Single and paired replacements in a nanobody designed against Otu1

The target was the putative ubiquitin thioesterase Otu1 of Schizosaccharomyces pombe.

Target sequence: MSSLRLRLKYENQSAVETVEANATVGSFLDLVAAKFSLPRNSIALKFGFPPQDIPLVNSDVPLSTLVSSGQQILVLKNAATSFSTNEPAKPPIPNAATKPTFPPQTEISNPPAVSHQSKNTSQDPPYVSTPIGDIALRVMPDDNSCLFRALSKPLGFSPYELREIVANQVLSNPDIYSTAILGKPSIEYASWIRKETSWGGYIELSILSSHFGVEICSVDVKTGRVDSYNPQPATGQRTYIVYSGIHYDLAALAAVLWDTDVDVVLFDASDVTITPYVQQLASLLKNMHYYTDTASFSIRCTICGTGLVGEKDATAHALATGHTQFGEY

Starting nanobody, numbered sequentially rather than by an antibody scheme: DVQLVESGGGLVQPGGSLRLSCAASGFTFSRYDVGWFRQAPGKEREFIGAISYGRSWTYYADSVKGRFTISRDNSKNTLYLQMNSLRPEDTAVYYCAKDEGESYNWRDPRAYDYWGQGTLVTVSS

Predicted structure:
């Protein structure tokens, strides 16, 4: 019996569904309505490129005559609604006392680090072959939102929305997110993290992990260290990000190496085999020098253009000039 | 309903310039990355460029880098593409698109959930 394997996409949610080869448009529409809790009569389905409507008027038509296995189906609500930012439940921040141990990220607010591998090339991404498939690095754009971009697919929200979630959690819980924790008043921190030029770090990882109930494991390329952000309550899901000094990327199980749409980016948190596989990827990346040594990296002041080497030079420059904005050399 | 409407396409001589606009409605424009794609006759849709929701970051395909400039005006819900030094191979239908928000591969058309109907640009040799 053949089947169709389709990626369903609705706003911030995605799923891979396998449907029977004889599934009709009508039966598929019922499945989608149930999956995303949408009124059946409000749903539009699109496929292909450019996205084309799946005709819903002929509900008895076999779905297989319209789409092919492996395609993405866009699920859209016909009513003119804003995309929902409603979270399922706002988790408490239960782990304030269990701060993850994180290699110190010096406060050099710089553009993405110099990498030995060019991002967004046509070349295959770095990957390791494992018994369960290829664990691949999905490289994020060189911008200050890379943490949020890496977490967008696992958590189902845009970088804008993730920054808003962090800001709102900070504002809603000022006793937890004090000036002592944040280094500034919670109102100022919330305004700061909303800016797309602001770097995310361990505070953001902790908040997002607890808010979504997803364990976030950060694997450091240079040291191989794994820092786990453990939510309470937990959904039992885990995602992996790869930290290369001042940049975050996503680790994914790539069913198709060149097709990020069918990546598995959430894993069962009880599966003890996945972390070692991501550590193998980190080891590969280390051998490729895919990391920034914060003590010796090449940077420059974006205000005056002065070239600098390492965080000591950046700190001395900031003290001498008052310039605190730095970019890659 | 979400709508993206391109305008500004037309016939232009090689070496010429053209500015495309994309009017967005039905969503909060300032919250989403947006991009430009093009499709030449008989070819697959090609990524041109993208701009972040706050305008701080722009991304370009190598084929247009240095010649095309993407910008946005969030107060007018409008995306722009300034095309300079046009070549015959730039002849295509140009589409604006809204990023779905959770893709990490903005060069992939599948990262975009809403598209305009396109505007034709013809560069005659």
């Amino acid at each position: 019996m053949s089947s169709l394997r389709l990626r369903l996409k609705y706003e911030n949610q995605s799923a891979v569904e396998t449907v029977e080869a004889n599934a009709t448009v009508g039966s598929f529409l019922d499945l989608v309505a149930a999956k995303f809790s949408l009124p059946r009569n409000s749903i539009a389905l699109k496929f292909g490129f450019p996205p084309q409507d799946i005709p819903l008027v002929n509900s008895d038509v076999p779905l297989s005559t319209l789409v092919s296995s492996g395609q993405q189906i866009l699920v859209l609500k016909n009513a003119a609604t804003s995309f929902s930012t409603n979270e399922p439940a706002k988790p408490p921040i239960p782990n304030a006392a269990t701060k993850p141990t994180f290699p110190p990220q010096t406060e050099i607010s710089n553009p993405p680090a110099v990498s030995h591998q060019s991002k967004n090339t046509s070349q295959d991404p770095p990957y390791v072959s494992t018994p369960i498939g290829d664990i691949a690095l999905r490289v994020m754009p060189d911008d200050n939102s890379c943490l949020f971009r890496a977490l967008s697919k696992p958590l189902g929200f845009s970088p804008y929305e993730l920054r808003e979630i962090v800001a709102n959690q900070v504002l809603s819980n000022p006793d937890i997110y004090s000036t002592a924790i944040l280094g500034k008043p919670s109102i100022e921190y919330a305004s700061w993290i909303r800016k797309e030029t602001s770097w995310g770090g361990y505070i953001e990882l902790s908040i997002l992990s607890s808010h979504f109930g997803v364990e976030i494991c950060s694997v450091d390329v240079k040291t191989g260290r794994v820092d786990s952000y453990n939510p309470q309550p937990a959904t039992g899901q885990r995602t992996y990000i790869v930290y290369s000094g001042i940049h975050y990327d996503l680790a994914a199980l790539a069913a198709v190496l060149w097709d990020t749409d069918v990546d598995v980016v959430l894993f069962d948190a009880s599966d003890v085999t996945i972390t070692p596989y991501v550590q193998q990827l980190a080891s590969l990346l280390k051998n490729m020098h895919y990391y920034t040594d914060t003590a010796s990296f090449s940077i420059r002041c974006t205000i005056c253009g002065t070239g600098l080497v390492g965080e000591k030079d950046a700190t001395a420059h900031a003290l001498a000039t008052g310039h605190t904005q730095f970019g890659e050399y | 309903d979400v709508q993206l409407v391109e305008s500004g396409g037309g016939l232009v001589q090689p070496g010429g310039s053209l500015r495309l606009s994309c009017a967005a409605s039905g969503f909060t424009f300032s919250r989403y990355d947006v991009g430009w794609f093009r499709q030449a006759p008989g070819k697959e849709r090609e990524f041109i460029g993208a701009i972040s929701y706050g305008r701080s970051w722009t991304y370009y395909a190598d084929s247009v880098k240095g010649r095309f400039t993407i910008s946005r005006d969030n107060s007018k819900n409008t995306l722009y593409l300034q095309m300079n030094s046009l070549r015959p191979e730039d002849t295509a239908v140009y589409y604006c698109a809204k990023d779905e928000g959770e893709s990490y591969n903005w060069r992939d058309p599948r990262a975009y959930d809403y598209w305009g109907q396109g505007t034709l640009v013809t560069v005659s040799s």

All structures and effects on binding described here came from computational prediction, not from laboratory measurement.

Trial 1 combined D33N and G101A, and the variant was predicted to fall far behind the starting design, which served as the first template. Binder Asp33, in CDR1, had formed a salt bridge with target Arg149, while Gly101, in CDR3, had only grazed target Ser152 and Phe157 to Pro159. The variant could not be placed reliably on the target. Loss of the charge pair was a plausible cause, but its effect could not be separated from that of the added methyl group at 101.

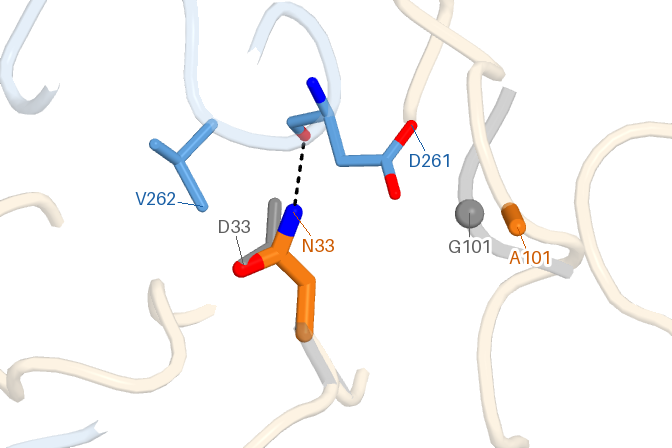
G101A and D33N near target Asp261 and Val262, with the old binder laid onto the new pose (old side chains gray, new ones orange, target residues blue). Each close-up shows one of several predicted models, with close polar atoms joined by dashes; the text counts only contacts that most of the models share.

In trial 2, the pair S52G and G101A was classed by prediction as strongly affinity-lowering. Binder Ser52, in CDR2, had hydrogen-bonded to target Glu196, and glycine has no hydroxyl to offer that carboxylate. Again no dependable binding mode emerged. Because G101A was present in both trials, it could also have accounted for both losses.

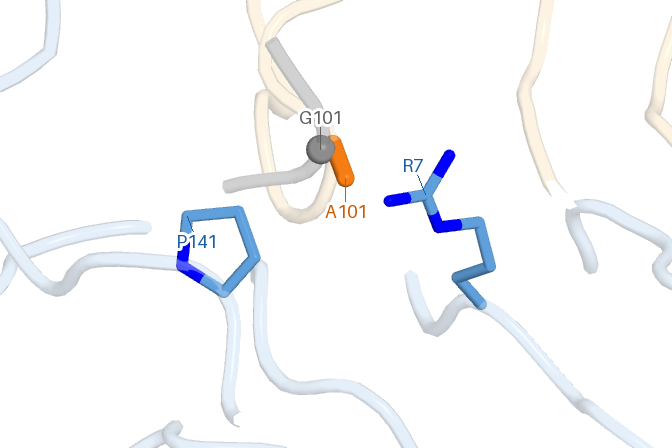
G101A with target Arg7 and Pro141, the old binder overlaid on the new pose.

For G54A, in trial 3, the computed call was that binding went sharply down. The backbone of Gly54, in CDR2, had hydrogen-bonded to target Glu196, whereas the alanine variant had no well-defined position on the target. Alanine can make the same backbone bond in principle, so the loop probably needed the small size or conformational freedom of glycine.

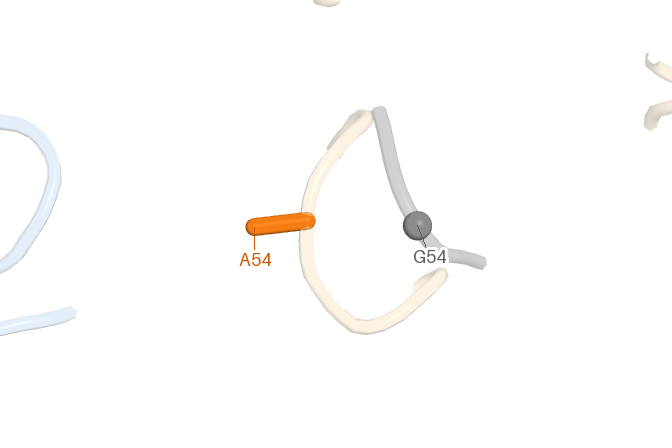
G54A, with the old binder overlaid on the new pose and no target residue near enough to draw.

Trial 4 compared R55G with the template and returned a prediction of better binding. Both arginine and glycine at this CDR2 position bonded to target Glu196 through the backbone, so the long side chain was unnecessary for that contact. The pose shifted, binder Tyr53 gained a hydrogen bond to target Arg163, and binder Trp57 came to rest against target Thr197. A second glycine may have let the loop settle more closely. This variant became the template.

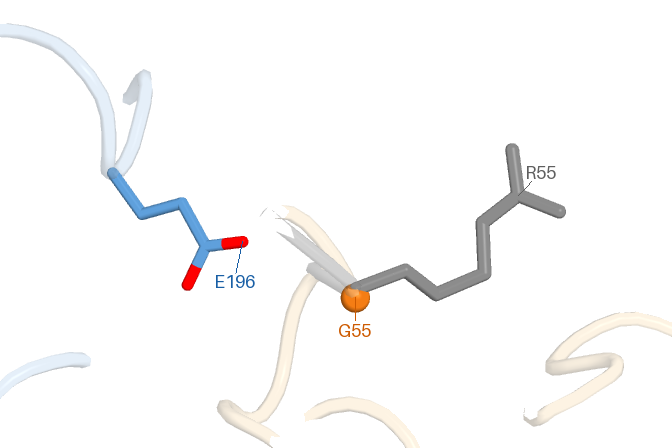
R55G beside target Glu196.

E100K, in trial 5, was predicted to be roughly neutral for binding relative to the template. Glu100, in CDR3, had made no persistent contact, whereas lysine formed a salt bridge with target Asp261. Elsewhere, binder Trp57 exchanged its packing against target Glu196 and Thr197 for Pro112, binder Tyr59 moved its hydrogen bond from target Asp143 to the backbone of Asp142, and binder Trp106 met target Arg149. The gains and losses may have cancelled, and the template was kept.

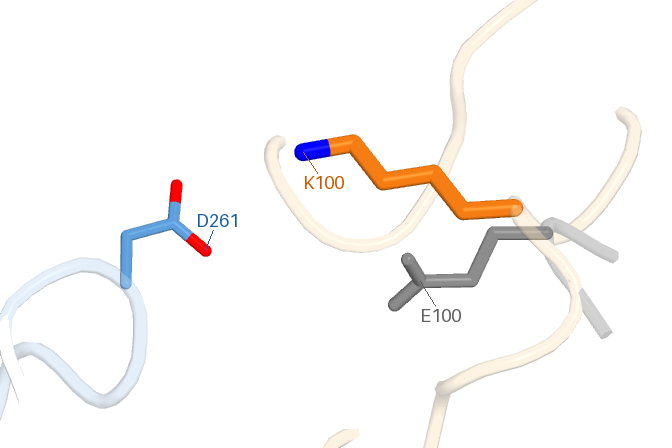
E100K beside target Asp261.

Trial 6 introduced E100H, which was expected to come out level with the template. Like glutamate, histidine found no lasting partner. Binder Arg31 and Tyr53 picked up contacts with target Gln105 and Ser109, respectively, and binder Arg110 no longer lay against target Asp261. The replacement was not carried forward.

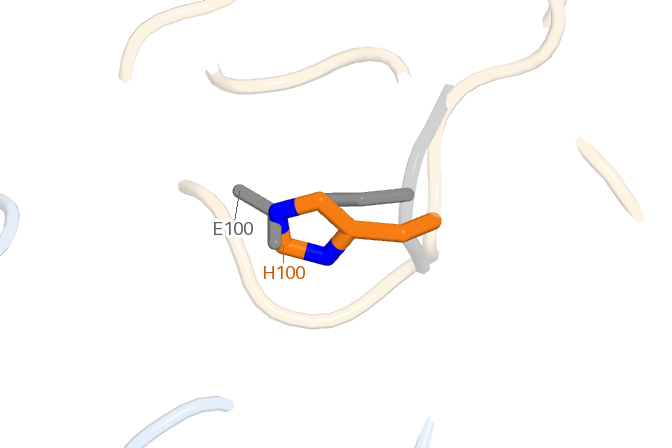
E100H, with no target residue within drawing distance.

In trial 7, W57R was annotated as affinity-lowering in the model. Trp57, in CDR2, had covered target Asp143, Asn144, Glu196 and Thr197, but arginine only brushed Asp142, Asp143 and Glu196. The binder shifted and found new contacts, including a salt bridge from its Arg31 to target Glu161, but lost the bond from its Gly55 to target Glu196 and some packing by its Tyr59 and Tyr104. Although acidic, this patch appeared to favor a broad ring over a flexible, positively charged chain. The template was unchanged.

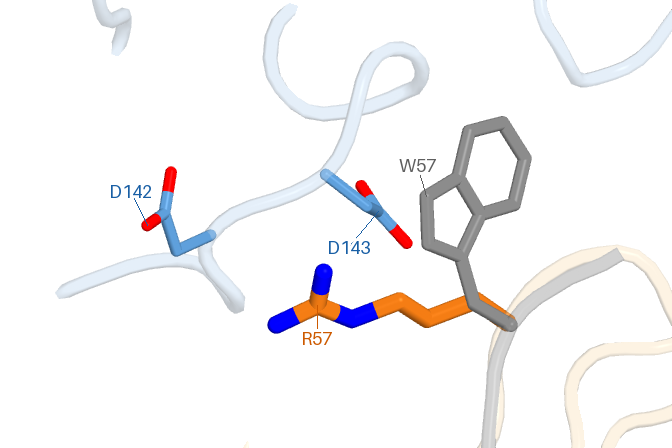
W57R with target Asp142 and Asp143, the old binder overlaid on the new pose.

The call for E100R, in trial 8, was that predicted binding rose slightly. Arginine, like the glutamate it replaced, held no consistent contact with the target, and binder Arg110 lost its packing against target Asp261. The contacts did not explain the gain, nor did positive charge alone, since lysine had made little difference. E100R joined R55G in the template.

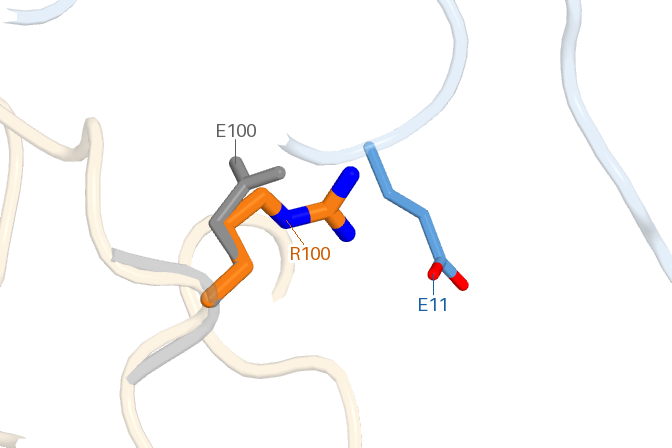
E100R with target Glu11, the old binder overlaid on the new pose.

Trial 9 set W57Y and N105E together against the template, and the modelled result was better. Tyr57 preserved the packing against target Asp143, Asn144, Glu196 and Thr197 and added a hydrogen bond to Asn144, as suits a ring bearing a hydroxyl on a polar surface. In CDR3, Asn105 had touched target Thr260, but Glu105 had no regular partner, and binder Arg110 lost its salt bridge to target Asp261. Neither replacement was tried alone, so the gain belonged to the pair, and both were carried forward.

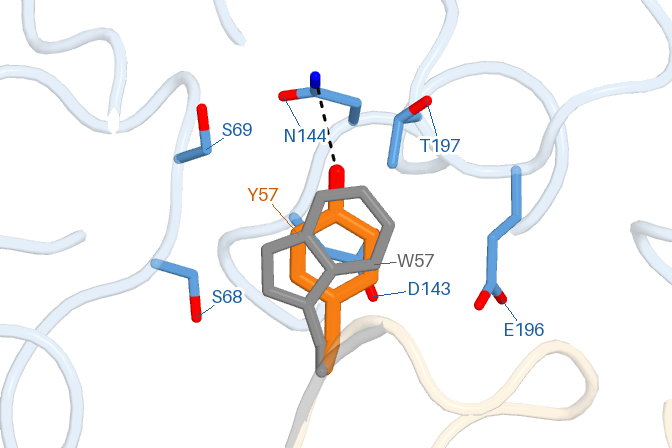
W57Y with target residues including Asp143, Asn144, Glu196 and Thr197, the old binder overlaid on the new pose.

G54N, in trial 10, was predicted to be highly detrimental to binding. In the template, Gly54 still bonded through its backbone to target Glu196, but with asparagine the placement of the binder became uncertain. As with alanine, the result suggested that this part of CDR2 could not easily accommodate a side chain. Glycine was retained.

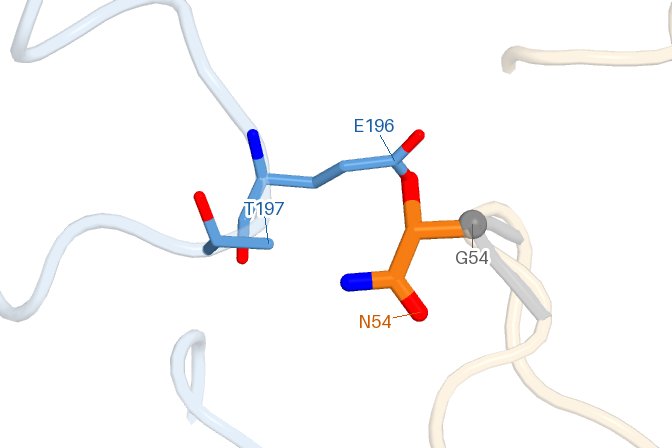
G54N with target Glu196 and Thr197, the old binder overlaid on the new pose.

Trial 11 paired Y57Q with G101Y, a combination expected to finish behind the template. Of the target residues that Tyr57 had covered, Gln57 kept only Asp143. Tyr101 reached much further than glycine, hydrogen-bonding with target Glu11, Asn12 and Ser152 and also lying against Pro91 and Gly156 to Ser158. The pose moved, and despite new contacts elsewhere, binder Tyr59, Glu102 and Tyr104 lost their interactions with target Asp143, Gly156 and Arg138, respectively. Either the missing ring at 57 or the bulk at 101 could have been responsible, and neither replacement was kept.

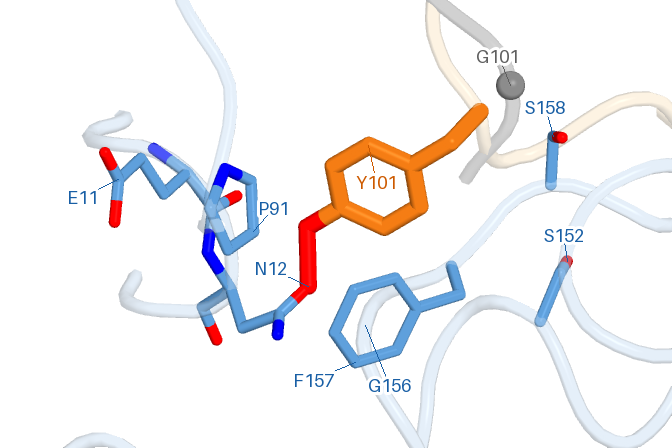
G101Y with target Glu11, Asn12, Pro91, Ser152 and Gly156 to Ser158, the old binder overlaid on the new pose.

In trial 12, R31E with G101S was computed to be affinity-lowering. Glu31, in CDR1, leaned on target Tyr160 as arginine had, but brought a negative charge close to target Glu161. Ser101 hydrogen-bonded to target Lys9 and packed against Ser158, which glycine had only skimmed. Repulsion between the carboxylates was a reasonable explanation, although a cost from the serine could not be excluded. Both replacements were dropped.

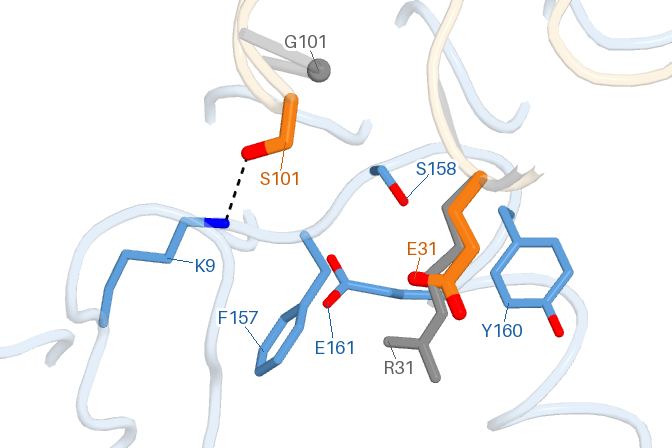
G101S and R31E with target Lys9, Phe157, Ser158, Tyr160 and Glu161.

For R31Y, in trial 13, predicted binding was essentially flat. Tyrosine maintained the contact with target Tyr160 and also reached target Arg7, while binder Glu102 and Glu105 gained contacts with target Phe157 and Lys119, respectively. These additions brought no clear benefit, but the result suggested that position 31 did not need a positive charge. The template stayed as it was.

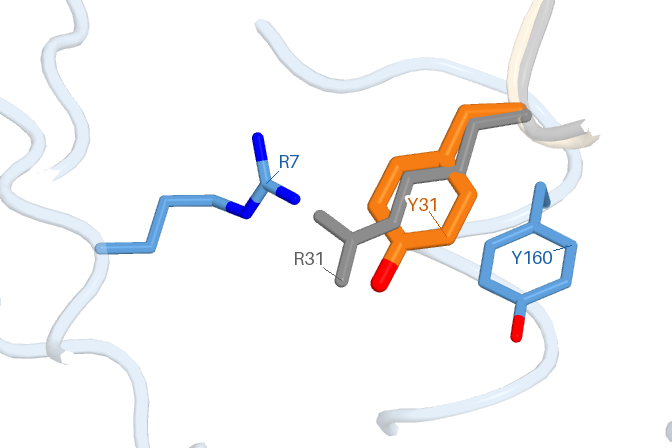
R31Y with target Arg7 and Tyr160.

Trial 14 compared R31H plus E102Q with the template, and the prediction was slightly better. His31 kept the packing against target Tyr160 and added a hydrogen bond to it. In CDR3, Glu102 had simply rested on target Gly156, whereas Gln102 also bonded to its backbone and packed against Phe157. Unlike a carboxylate, an amide can donate a hydrogen bond to a backbone carbonyl, which may explain that contact. The small gain could not be divided between the replacements, and both were kept.

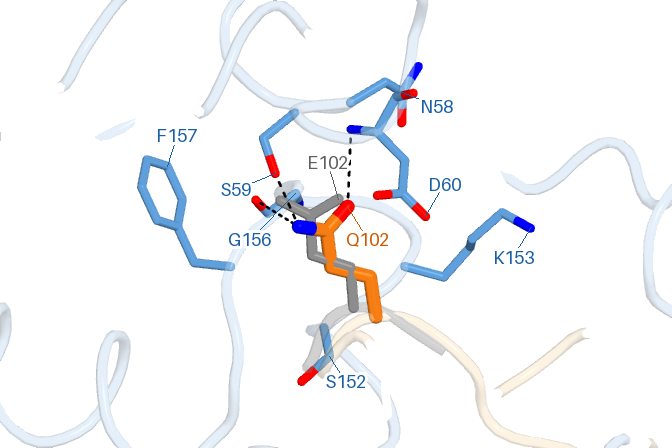
E102Q with target residues including Ser152, Lys153, Gly156 and Phe157, the old binder overlaid on the new pose.

The best design overall carried R31H, R55G, W57Y, E100R, E102Q and N105E. It was predicted to bind far better than the starting design, and its interface was modelled with confidence.

Final sequence: DVQLVESGGGLVQPGGSLRLSCAASGFTFSHYDVGWFRQAPGKEREFIGAISYGGSYTYYADSVKGRFTISRDNSKNTLYLQMNSLRPEDTAVYYCAKDRGQSYEWRDPRAYDYWGQGTLVTVSS

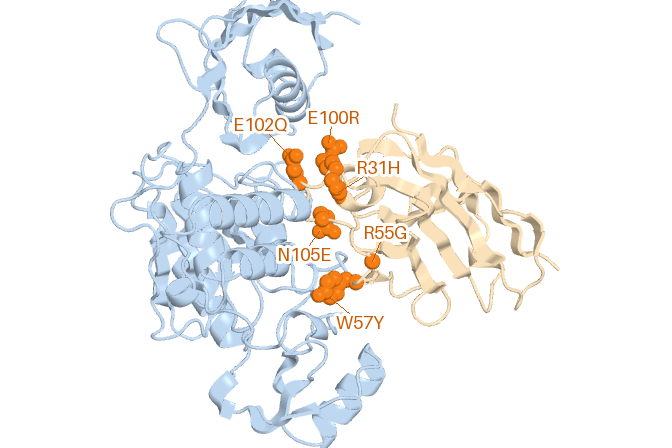
The whole final complex, with the target pale blue, the binder pale orange and the side chains that differ from the start as orange spheres.

Taken together, the predictions favored a CDR2 loop gathered around target Glu196, with hydroxyls at binder Ser52 and Ser56 and glycines at 54 and 55. Aromatic binder residues supplied much of the packing: Tyr53 on target Tyr160 and Glu196, Tyr57 across Asp143, Asn144, Glu196 and Thr197, Tyr59 and Trp106 on Pro141, and Tyr104 among Arg138, Met140, Lys153, Leu250 and Thr260. Of these, only position 57 was varied, and it appeared to need a ring. Binder Asp33 and Arg110 provided opposite charges for target Arg149 and Asp259. Smaller gains came with arginine at binder position 100 and with hydrogen-bonding side chains at 31 and 102 together.

The predictions argued most clearly against a side chain at binder position 54 and against arginine at 57. On the weaker evidence of paired replacements, they also discouraged removing the charge at 33 or the hydroxyl at 52, placing an acid at 31, and enlarging Gly101.